User: How does a binder grip a surface where glutamines, arginine and lysines surround only a few hydrophobic side chains? Water already suits those polar groups, so whatever displaces it has to offer something in return. The target is an HNH endonuclease signature motif containing protein from Gammaproteobacteria, and the binder is a nanobody.

Target sequence: MSKPRISLKKPRNRAFNQQQGRCYYCGTLMWAKSPKEVISKLKVTKKQAESLMCTGEHLTAHRDGGDDSYENIVAACLYCNQKRHKRKDDLSPVKYKALVKRRLEKGRWRNW

Starting nanobody: QVQLVESGGGLVQVGGSLRLSCVVSGSDIEGNLVGWYRQAPGKRREMVADIFFFNITYYAGSVKGRFTISRDNAKKTSYLQMNNVKPEDTGVYYCRLLEDRFYWGQGTQVTVSS

The predicted pose of the binder on its target:
């Protein structure tokens, strides 16, 4: 049974705070209100910082019975979110996180 | 099955030290957010320390400089070293892991005696 969708802003902001502002997938600092939050700390350009915006990510998709509750939403950077959703396969968040971790260990994530 | 088991709690004198351990089974801890929380009687559970990718750490202001979170990924264990303990550090200490959801241990009691 699906539940009515609610705004993800509140559970995303809670997740952001609980994760110390770091992405669930790659561990990078994210920003919630302004890219300036990360630019000097990460030494990234304004354009690169745009991809580090905090987004909400479902751990269990709605089609698999997941909901918009605080327990099912984690914070992920826009870069990881977009890359995940451009994939043709159906990797779960945990499996996608393992892929991202592998790429990070080899220096093959984000290339910047 | 992901399970977290805390140990190392007990009675400690003000100014003393204590080391807590959290053993995780059913999951790796590298790449996952691992934290320690505590709850004093009549109070809300509060964050004490977190450790994440690349051993990046965070601390509550009340414990900064006195407590150290660390981990041993091979042993799937997180540690909380508590130094110079104060009466306000008394409470039940819980380990937390963010994997495919948040997992909590059962807690270990720390009692600071004056």
């Amino acid at each position: 049974m699906s539940k009515p969708r609610i705004s993800l802003k509140k559970p995303r902001n809670r997740a952001f705070n609980q994760q110390q502002g770091r992405c669930y997938y790659c561990g990078t600092l994210m920003w919630a209100k302004s890219p300036k939050e990360v630019i000097s700390k990460l030494k990234v350009t304004k354009k690169q910082a745009e991809s580090l915006m905090c987004t909400g990510e479902h751990l269990t998709a709605h089609r698999d019975g997941g909901d918009d509750s605080y327990e099912n939403i984690v914070a992920a950077c826009l870069y990881c979110n977009q890359k995940r959703h451009k994939r043709k396969d159906d990797l779960s968040p945990v499996k996608y996180k393992a892929l991202v971790k592998r790429r990070l260990e080899k220096g093959r994530w984000r290339n910047w | 099955q992901v399970q977290l088991v805390e140990s190392g709690g007990g009675l400690v004198q003000v100014g003393g030290s204590l080391r807590l351990s959290c053993v995780v089974s059913g999951s790796d801890i590298e790449g996952n957010l691992v934290g320690w929380y505590r709850q004093a009687p009549g109070k809300r559970r509060e964050m004490v320390a977190d450790i994440f990718f690349f051993n990046i750490t965070y601390y509550a202001g009340s414990v900064k400089g006195r407590f150290t979170i660390s981990r041993d990924n091979a042993k799937k264990t997180s540690y909380l070293q508590m130094n110079n303990v104060k009466p306000e550090d008394t409470g039940v200490y819980y380990c937390r892991l963010l994997e495919d959801r948040f997992y909590w241990g059962q807690g270990t009691q720390v009692t600071v005696s004056s």

Expert: Every structure and binding outcome here is a computed prediction, not a measurement. Numbering runs sequentially along each chain, without an antibody scheme.

At the start, the nanobody's CDR1 meets target Q19, K97 and K101. CDR2 lies along the target loop around Q20 and R22 and reaches the same two lysines, while CDR3 touches target Q18, Q19, Y24 and V74. Each candidate mutates the best nanobody so far, the working design, and is compared with it.

User: Would the E99A candidate be preferred over the starting design?

Expert: No, neither is predicted to bind better, so the working design stays. E99 in CDR3 hydrogen bonds to target Y24 through its backbone, and alanine does the same, suggesting that the acidic side chain adds little.

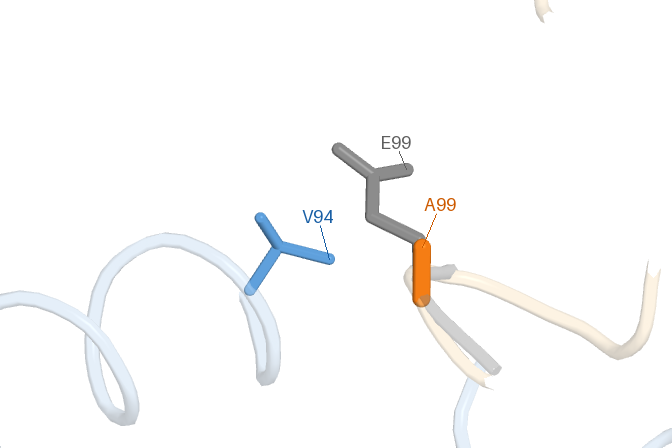
E99A near target V94, with the old side chain gray, the new one orange and target residues blue. Only one of the repeated predictions is pictured each time, with dashes for its possible hydrogen bonds; a bond that most other predictions lack is treated as absent in the text.

User: Does F102S weaken or strengthen binding?

Expert: It weakens predicted binding sharply and is dropped. F102 in CDR3 rests against target Q18, on a helix. Serine has far less surface to offer, but its modelled placement is too uncertain to say what happens to the contacts.

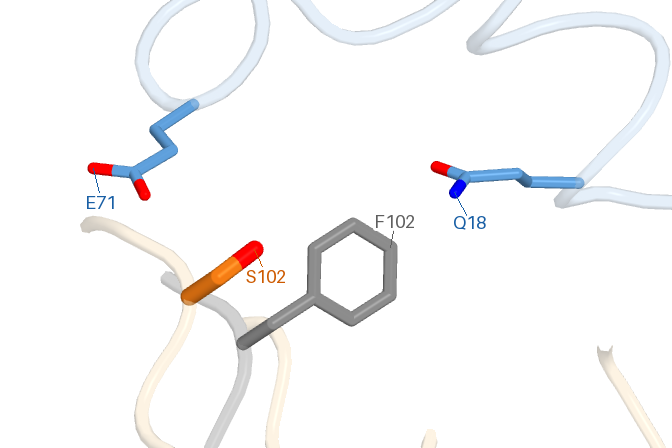
F102S with target Q18 and E71.

User: Does F102Y retain, exceed or fall short of the working design's binding?

Expert: It exceeds it in the prediction and is carried forward. Where phenylalanine leans on target Q18, tyrosine only grazes Q18 and Q19, so the contacts do not explain the gain. A ring with a hydroxyl may simply suit this polar edge better.

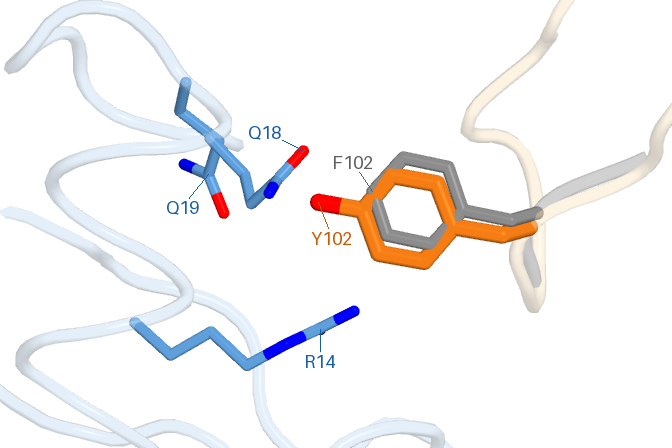
F102Y with target R14, Q18 and Q19.

User: Would F52Y be preferred over this new working design?

Expert: No, the working design is predicted to bind better. F52 in CDR2 sits against target R22 and C23. Tyrosine contacts target R22, Y24 and G27 and hydrogen bonds to the backbone of C23 and Y24. Those bonds may not repay the cost of fitting the hydroxyl in and stripping away its water.

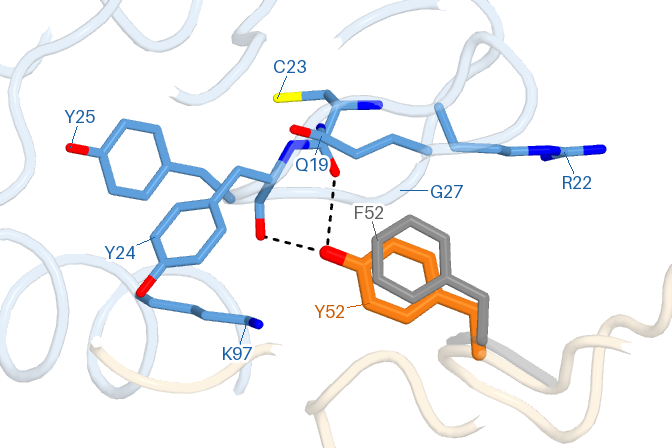
F52Y with target residues including R22, C23, Y24 and G27.

User: Is binding weaker or stronger with L33I?

Expert: Much weaker, as modelled, so leucine stays. Both side chains touch target Q19 from CDR1, but with isoleucine, binder F52 loses its contact with target C23. Branching next to the backbone may fit poorly here, though the contacts change little for so large a loss.

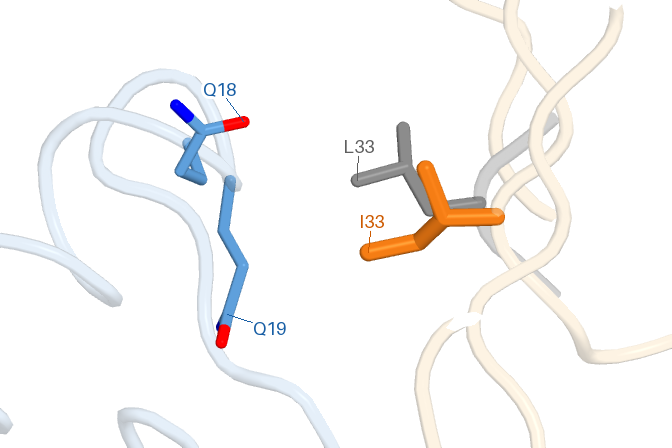
L33I beside target Q18 and Q19.

User: Does R101K match, beat or trail the working design?

Expert: It roughly matches it in predicted binding and is not adopted. Either side chain at this CDR3 position just brushes target L59, and both are positive, so the interface sees little change.

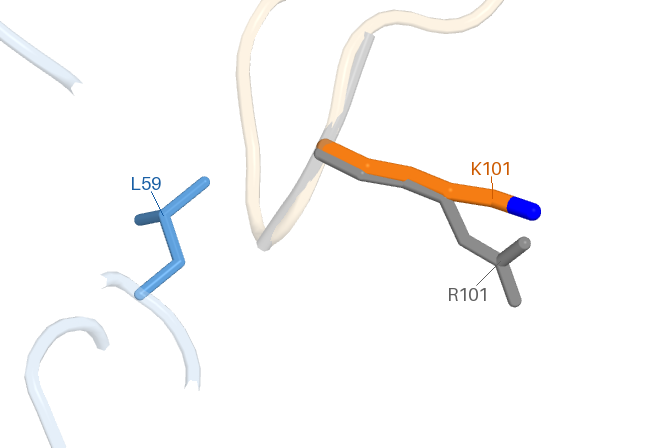
R101K near target L59.

User: Would L33Q be preferred for engaging the target?

Expert: Yes, it is predicted to bind better, and it joins F102Y in the working design. Leucine's contact with target Q19 gives way to a hydrogen bond from glutamine to the backbone of target Q18. An amide plausibly suits this polar spot better than a hydrocarbon does. CDR2 adjusts too: binder F52 gains target Q19 and Q20 while leaving C23, and binder F53 leaves target Y25 and C26. The new bond may therefore be only part of the reason.

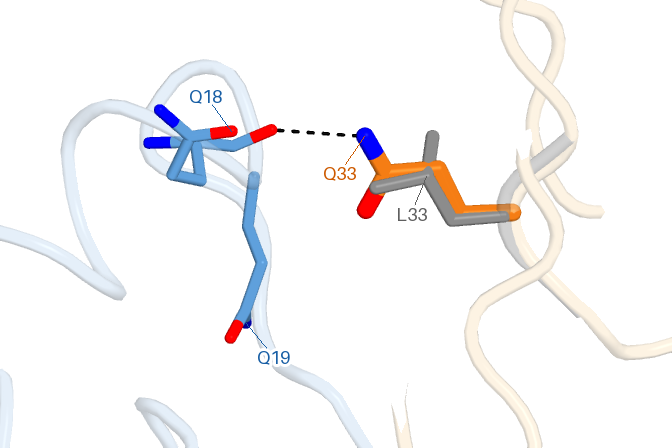
L33Q beside target Q18 and Q19.

User: Does F52S loosen or tighten binding?

Expert: It loosens predicted binding greatly and is discarded. Binder F52 now covers target Q19, Q20 and R22, whereas serine scarcely reaches R22. Binder D50 also loses its hydrogen bond to target Q20. Removing the ring probably hollows out this patch, and a new contact between binder F54 and target G27 does not make up for it.

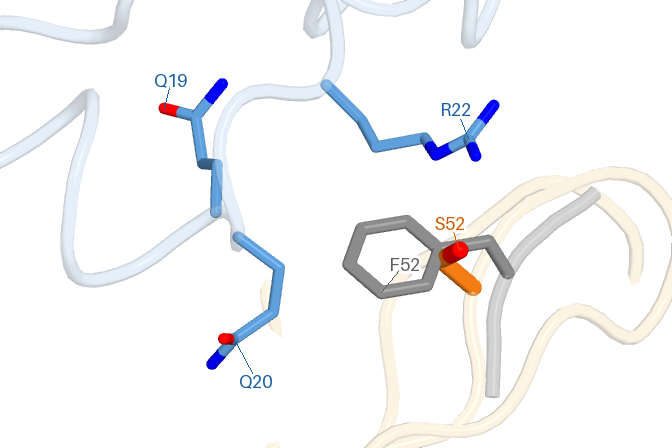
F52S with target Q19, Q20 and R22.

User: Does Y58G keep, surpass or fall below the working design's binding?

Expert: It falls far below in the prediction, so tyrosine stays. Y58 in CDR2 lies against target Q20 and R22 and hydrogen bonds to R22, while glycine makes no lasting contact. Hydrogen bonds also vanish from binder G31, Q33 and D50 to target K97, Q18 and Q20, respectively, although binder Q33 and Y37 find new ones to target Q19 and Q20. Such widespread change suggests that glycine's flexibility unsettles the binding surface, beyond simply removing a ring.

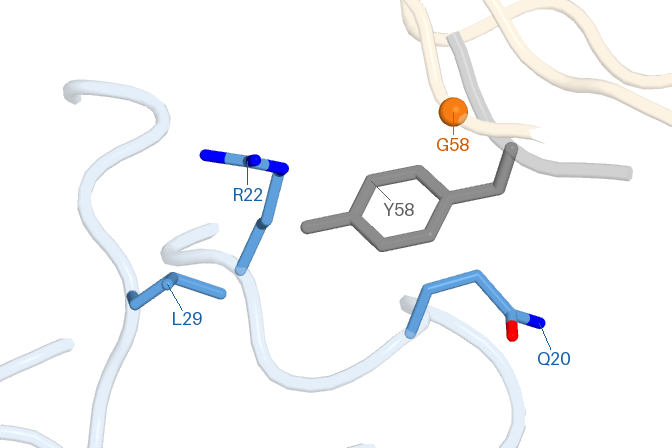
Y58G with target Q20, R22 and L29.

User: Would D50T be favored over the working design?

Expert: No, the working design is expected to bind far better. D50 in CDR2 nestles against target Q20 and hydrogen bonds to it. Threonine hardly touches Q20, and the bond from binder Q33 to target Q18 goes as well. A carboxylate is a good acceptor for a glutamine amide, and the shorter, branched threonine apparently cannot stand in.

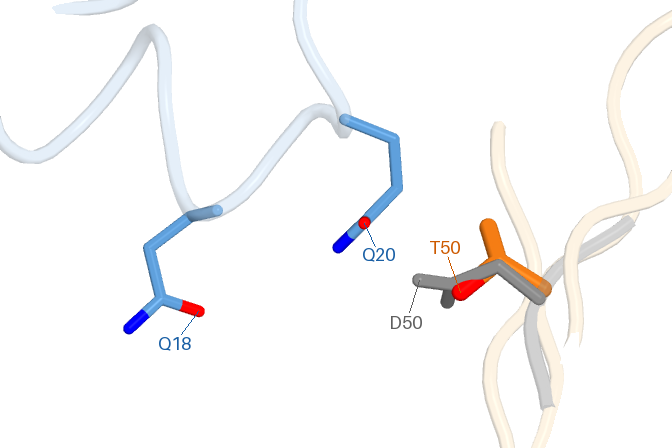
D50T with target Q18 and Q20.

User: Does Y58L strengthen or weaken binding?

Expert: It weakens computed binding and is set aside. Leucine keeps the contact with target Q20 but loses both packing and hydrogen bonding with R22. Binder F53 also trades target K101 for Y25, C26 and K97. The lost contacts need not be the cause, since leucine's branched shape could itself sit awkwardly here.

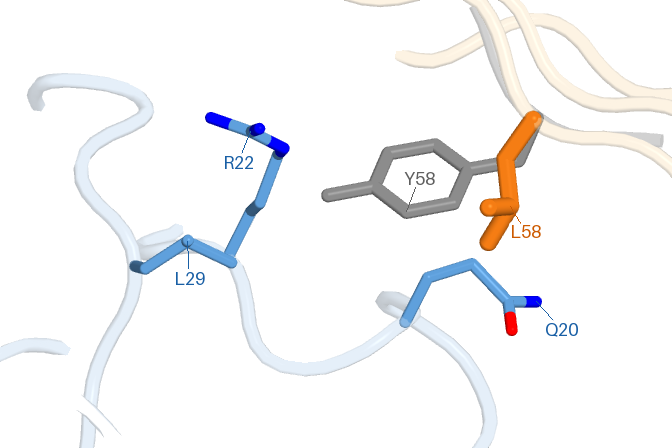
Y58L with target Q20, R22 and L29.

User: Does F53P retain, exceed or fall short of the current binding?

Expert: It is predicted to fall short and is not kept. F53 in CDR2 lies on the target helix bearing K101, L104 and E105, whereas proline holds no stable contact. Binder E30 also parts from target K101 and from the like-charged E105, and binder Y102 picks up target E71. The likely cost is the ring's hydrophobic contact with the helix, perhaps compounded by proline constraining the loop.

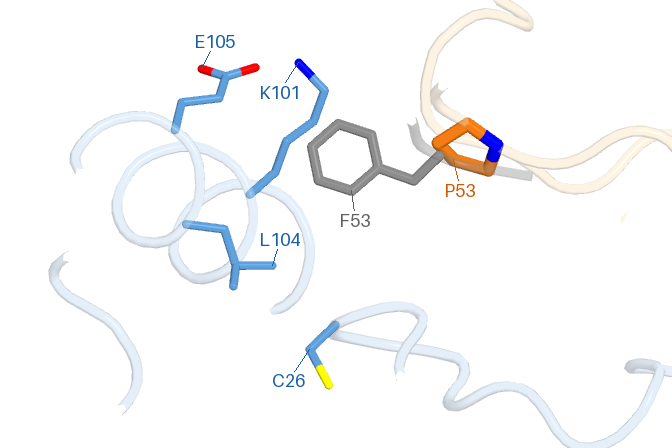
F53P with target C26, K101, L104 and E105.

User: Would the Y58F candidate be preferred?

Expert: No, predicted binding is about level, and the working design stands. Phenylalanine keeps target Q20 but gives up R22, hydrogen bond included, while binder Q33 gains contact with target Q19. Tyrosine's hydroxyl therefore looks dispensable.

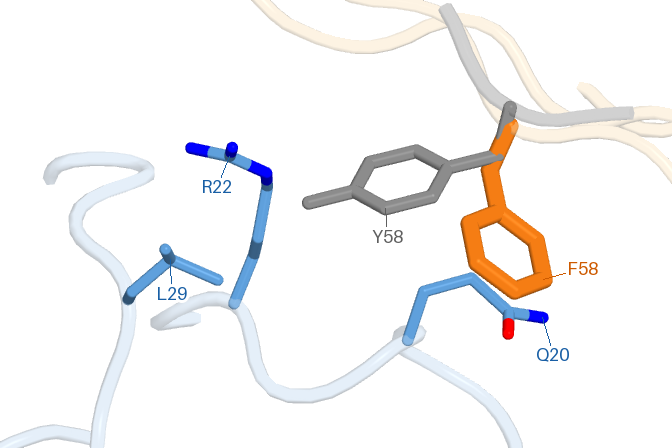
Y58F with target Q20, R22 and L29.

User: Does F52W make binding weaker or stronger?

Expert: Far weaker in the prediction, so phenylalanine stays. Tryptophan still meets target Q19 and R22 but misses Q20, and binder F53 moves from target K101 to C26 and G27. With serine and tyrosine also losing, this site seems to need a nonpolar ring of just phenylalanine's size.

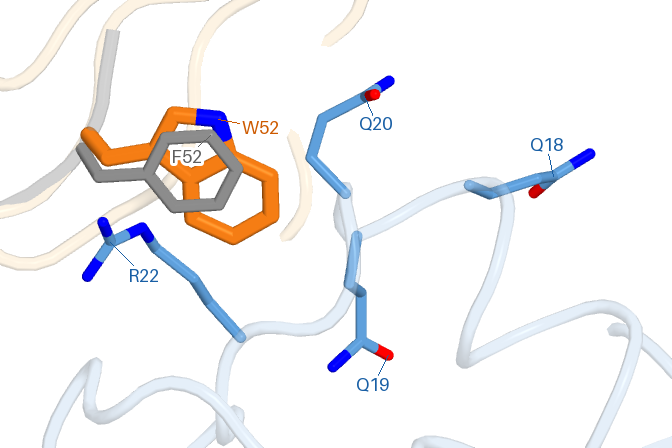
F52W with target Q18, Q19, Q20 and R22.

User: Does F54V equal, outdo or lag behind the working design?

Expert: It lags in predicted binding and is dropped. Neither residue at this CDR2 position touches the target consistently, so contacts offer no explanation. An effect on the loop's shape is possible.

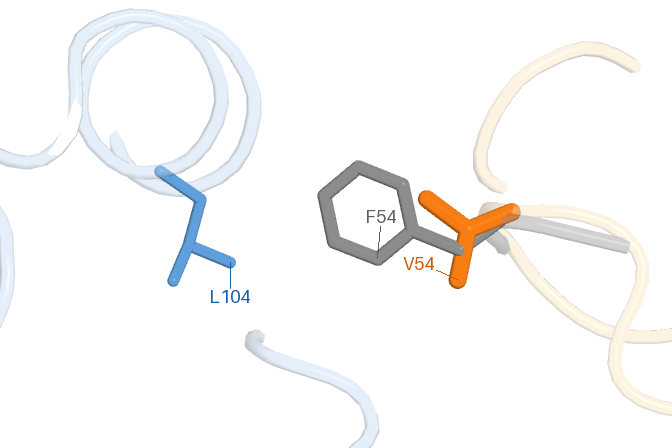
F54V near target L104.

User: Would Y58A be the better choice for engaging the target?

Expert: No, neither has a clear predicted edge, so Y58 remains. Alanine loses target R22 but still touches Q20, which binder M47 now contacts too. Even the ring appears optional, then. That supports the idea that glycine suffers from flexibility and leucine from shape, since the tolerated replacements also lose target R22.

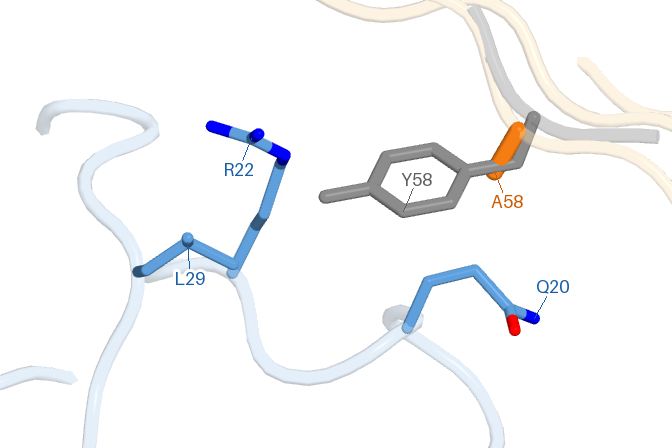
Y58A with target Q20, R22 and L29.

User: Does I56R weaken or strengthen binding?

Expert: It weakens modelled binding and is left out. I56 in CDR2 rests on target R22. Arginine keeps that contact but brings two positive charges together, and their repulsion is the likely penalty. Binder F53 also shifts from target K101 to C26 and G27.

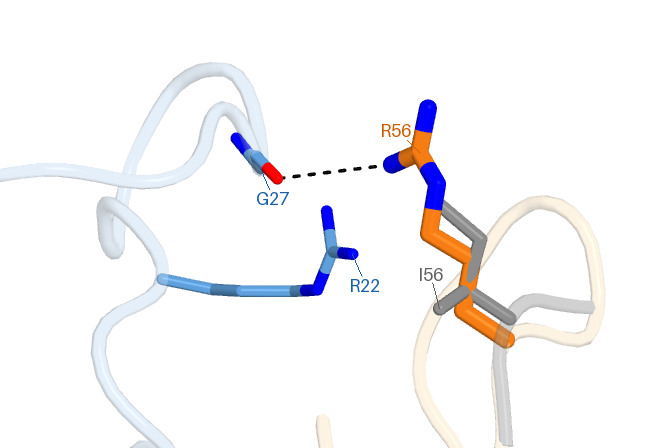
I56R with target R22 and G27.

User: Which design comes out best overall?

Expert: The one carrying L33Q+F102Y. It is predicted to bind far better than the starting nanobody, and its interface is modelled with confidence.

Final sequence: QVQLVESGGGLVQVGGSLRLSCVVSGSDIEGNQVGWYRQAPGKRREMVADIFFFNITYYAGSVKGRFTISRDNAKKTSYLQMNNVKPEDTGVYYCRLLEDRYYWGQGTQVTVSS

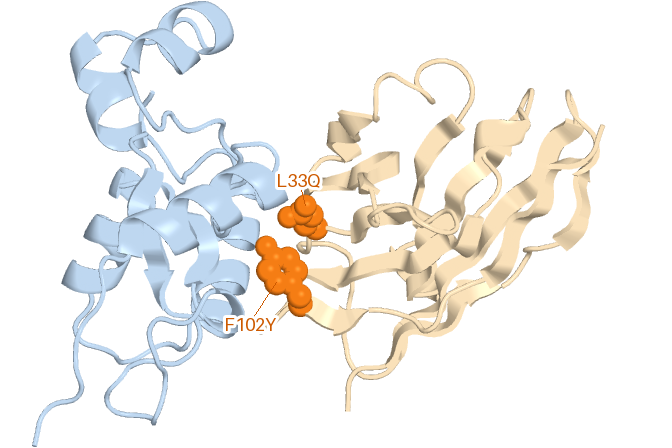
The whole final complex, with the target pale blue, the binder pale orange and the L33Q+F102Y side chains as orange spheres.

User: What does this target want from a binder?

Expert: The predictions favor polar partners for target Q18 and Q20, with closely fitted hydrophobic side chains alongside. On the binder, that means aspartate at 50 to bond with target Q20, glutamine at 33 to bond with the backbone of target Q18, and phenylalanine at 52 across target Q19, Q20 and R22. They also favor keeping binder F53 against the target helix, the uncharged I56 beside target R22, and F54 despite its lack of steady contact. At binder position 102, a ring is preferred, with tyrosine ahead of phenylalanine.

Binder E30 forms a salt bridge with target K101, binder G31 and N32 bond to target K97, binder Y37 and R96 bond to target Q18, and binder L98 sits among target Q19, Y24 and V74. No candidate mutates these, so their preferences are unknown.

There is predicted latitude on the binder for alanine at 99, lysine at 101, and phenylalanine or alanine at 58. The changes to avoid are resizing or hydroxylating F52, isoleucine at 33, threonine at 50, proline at 53, valine at 54, positive charge at 56, glycine or leucine at 58, and serine at 102.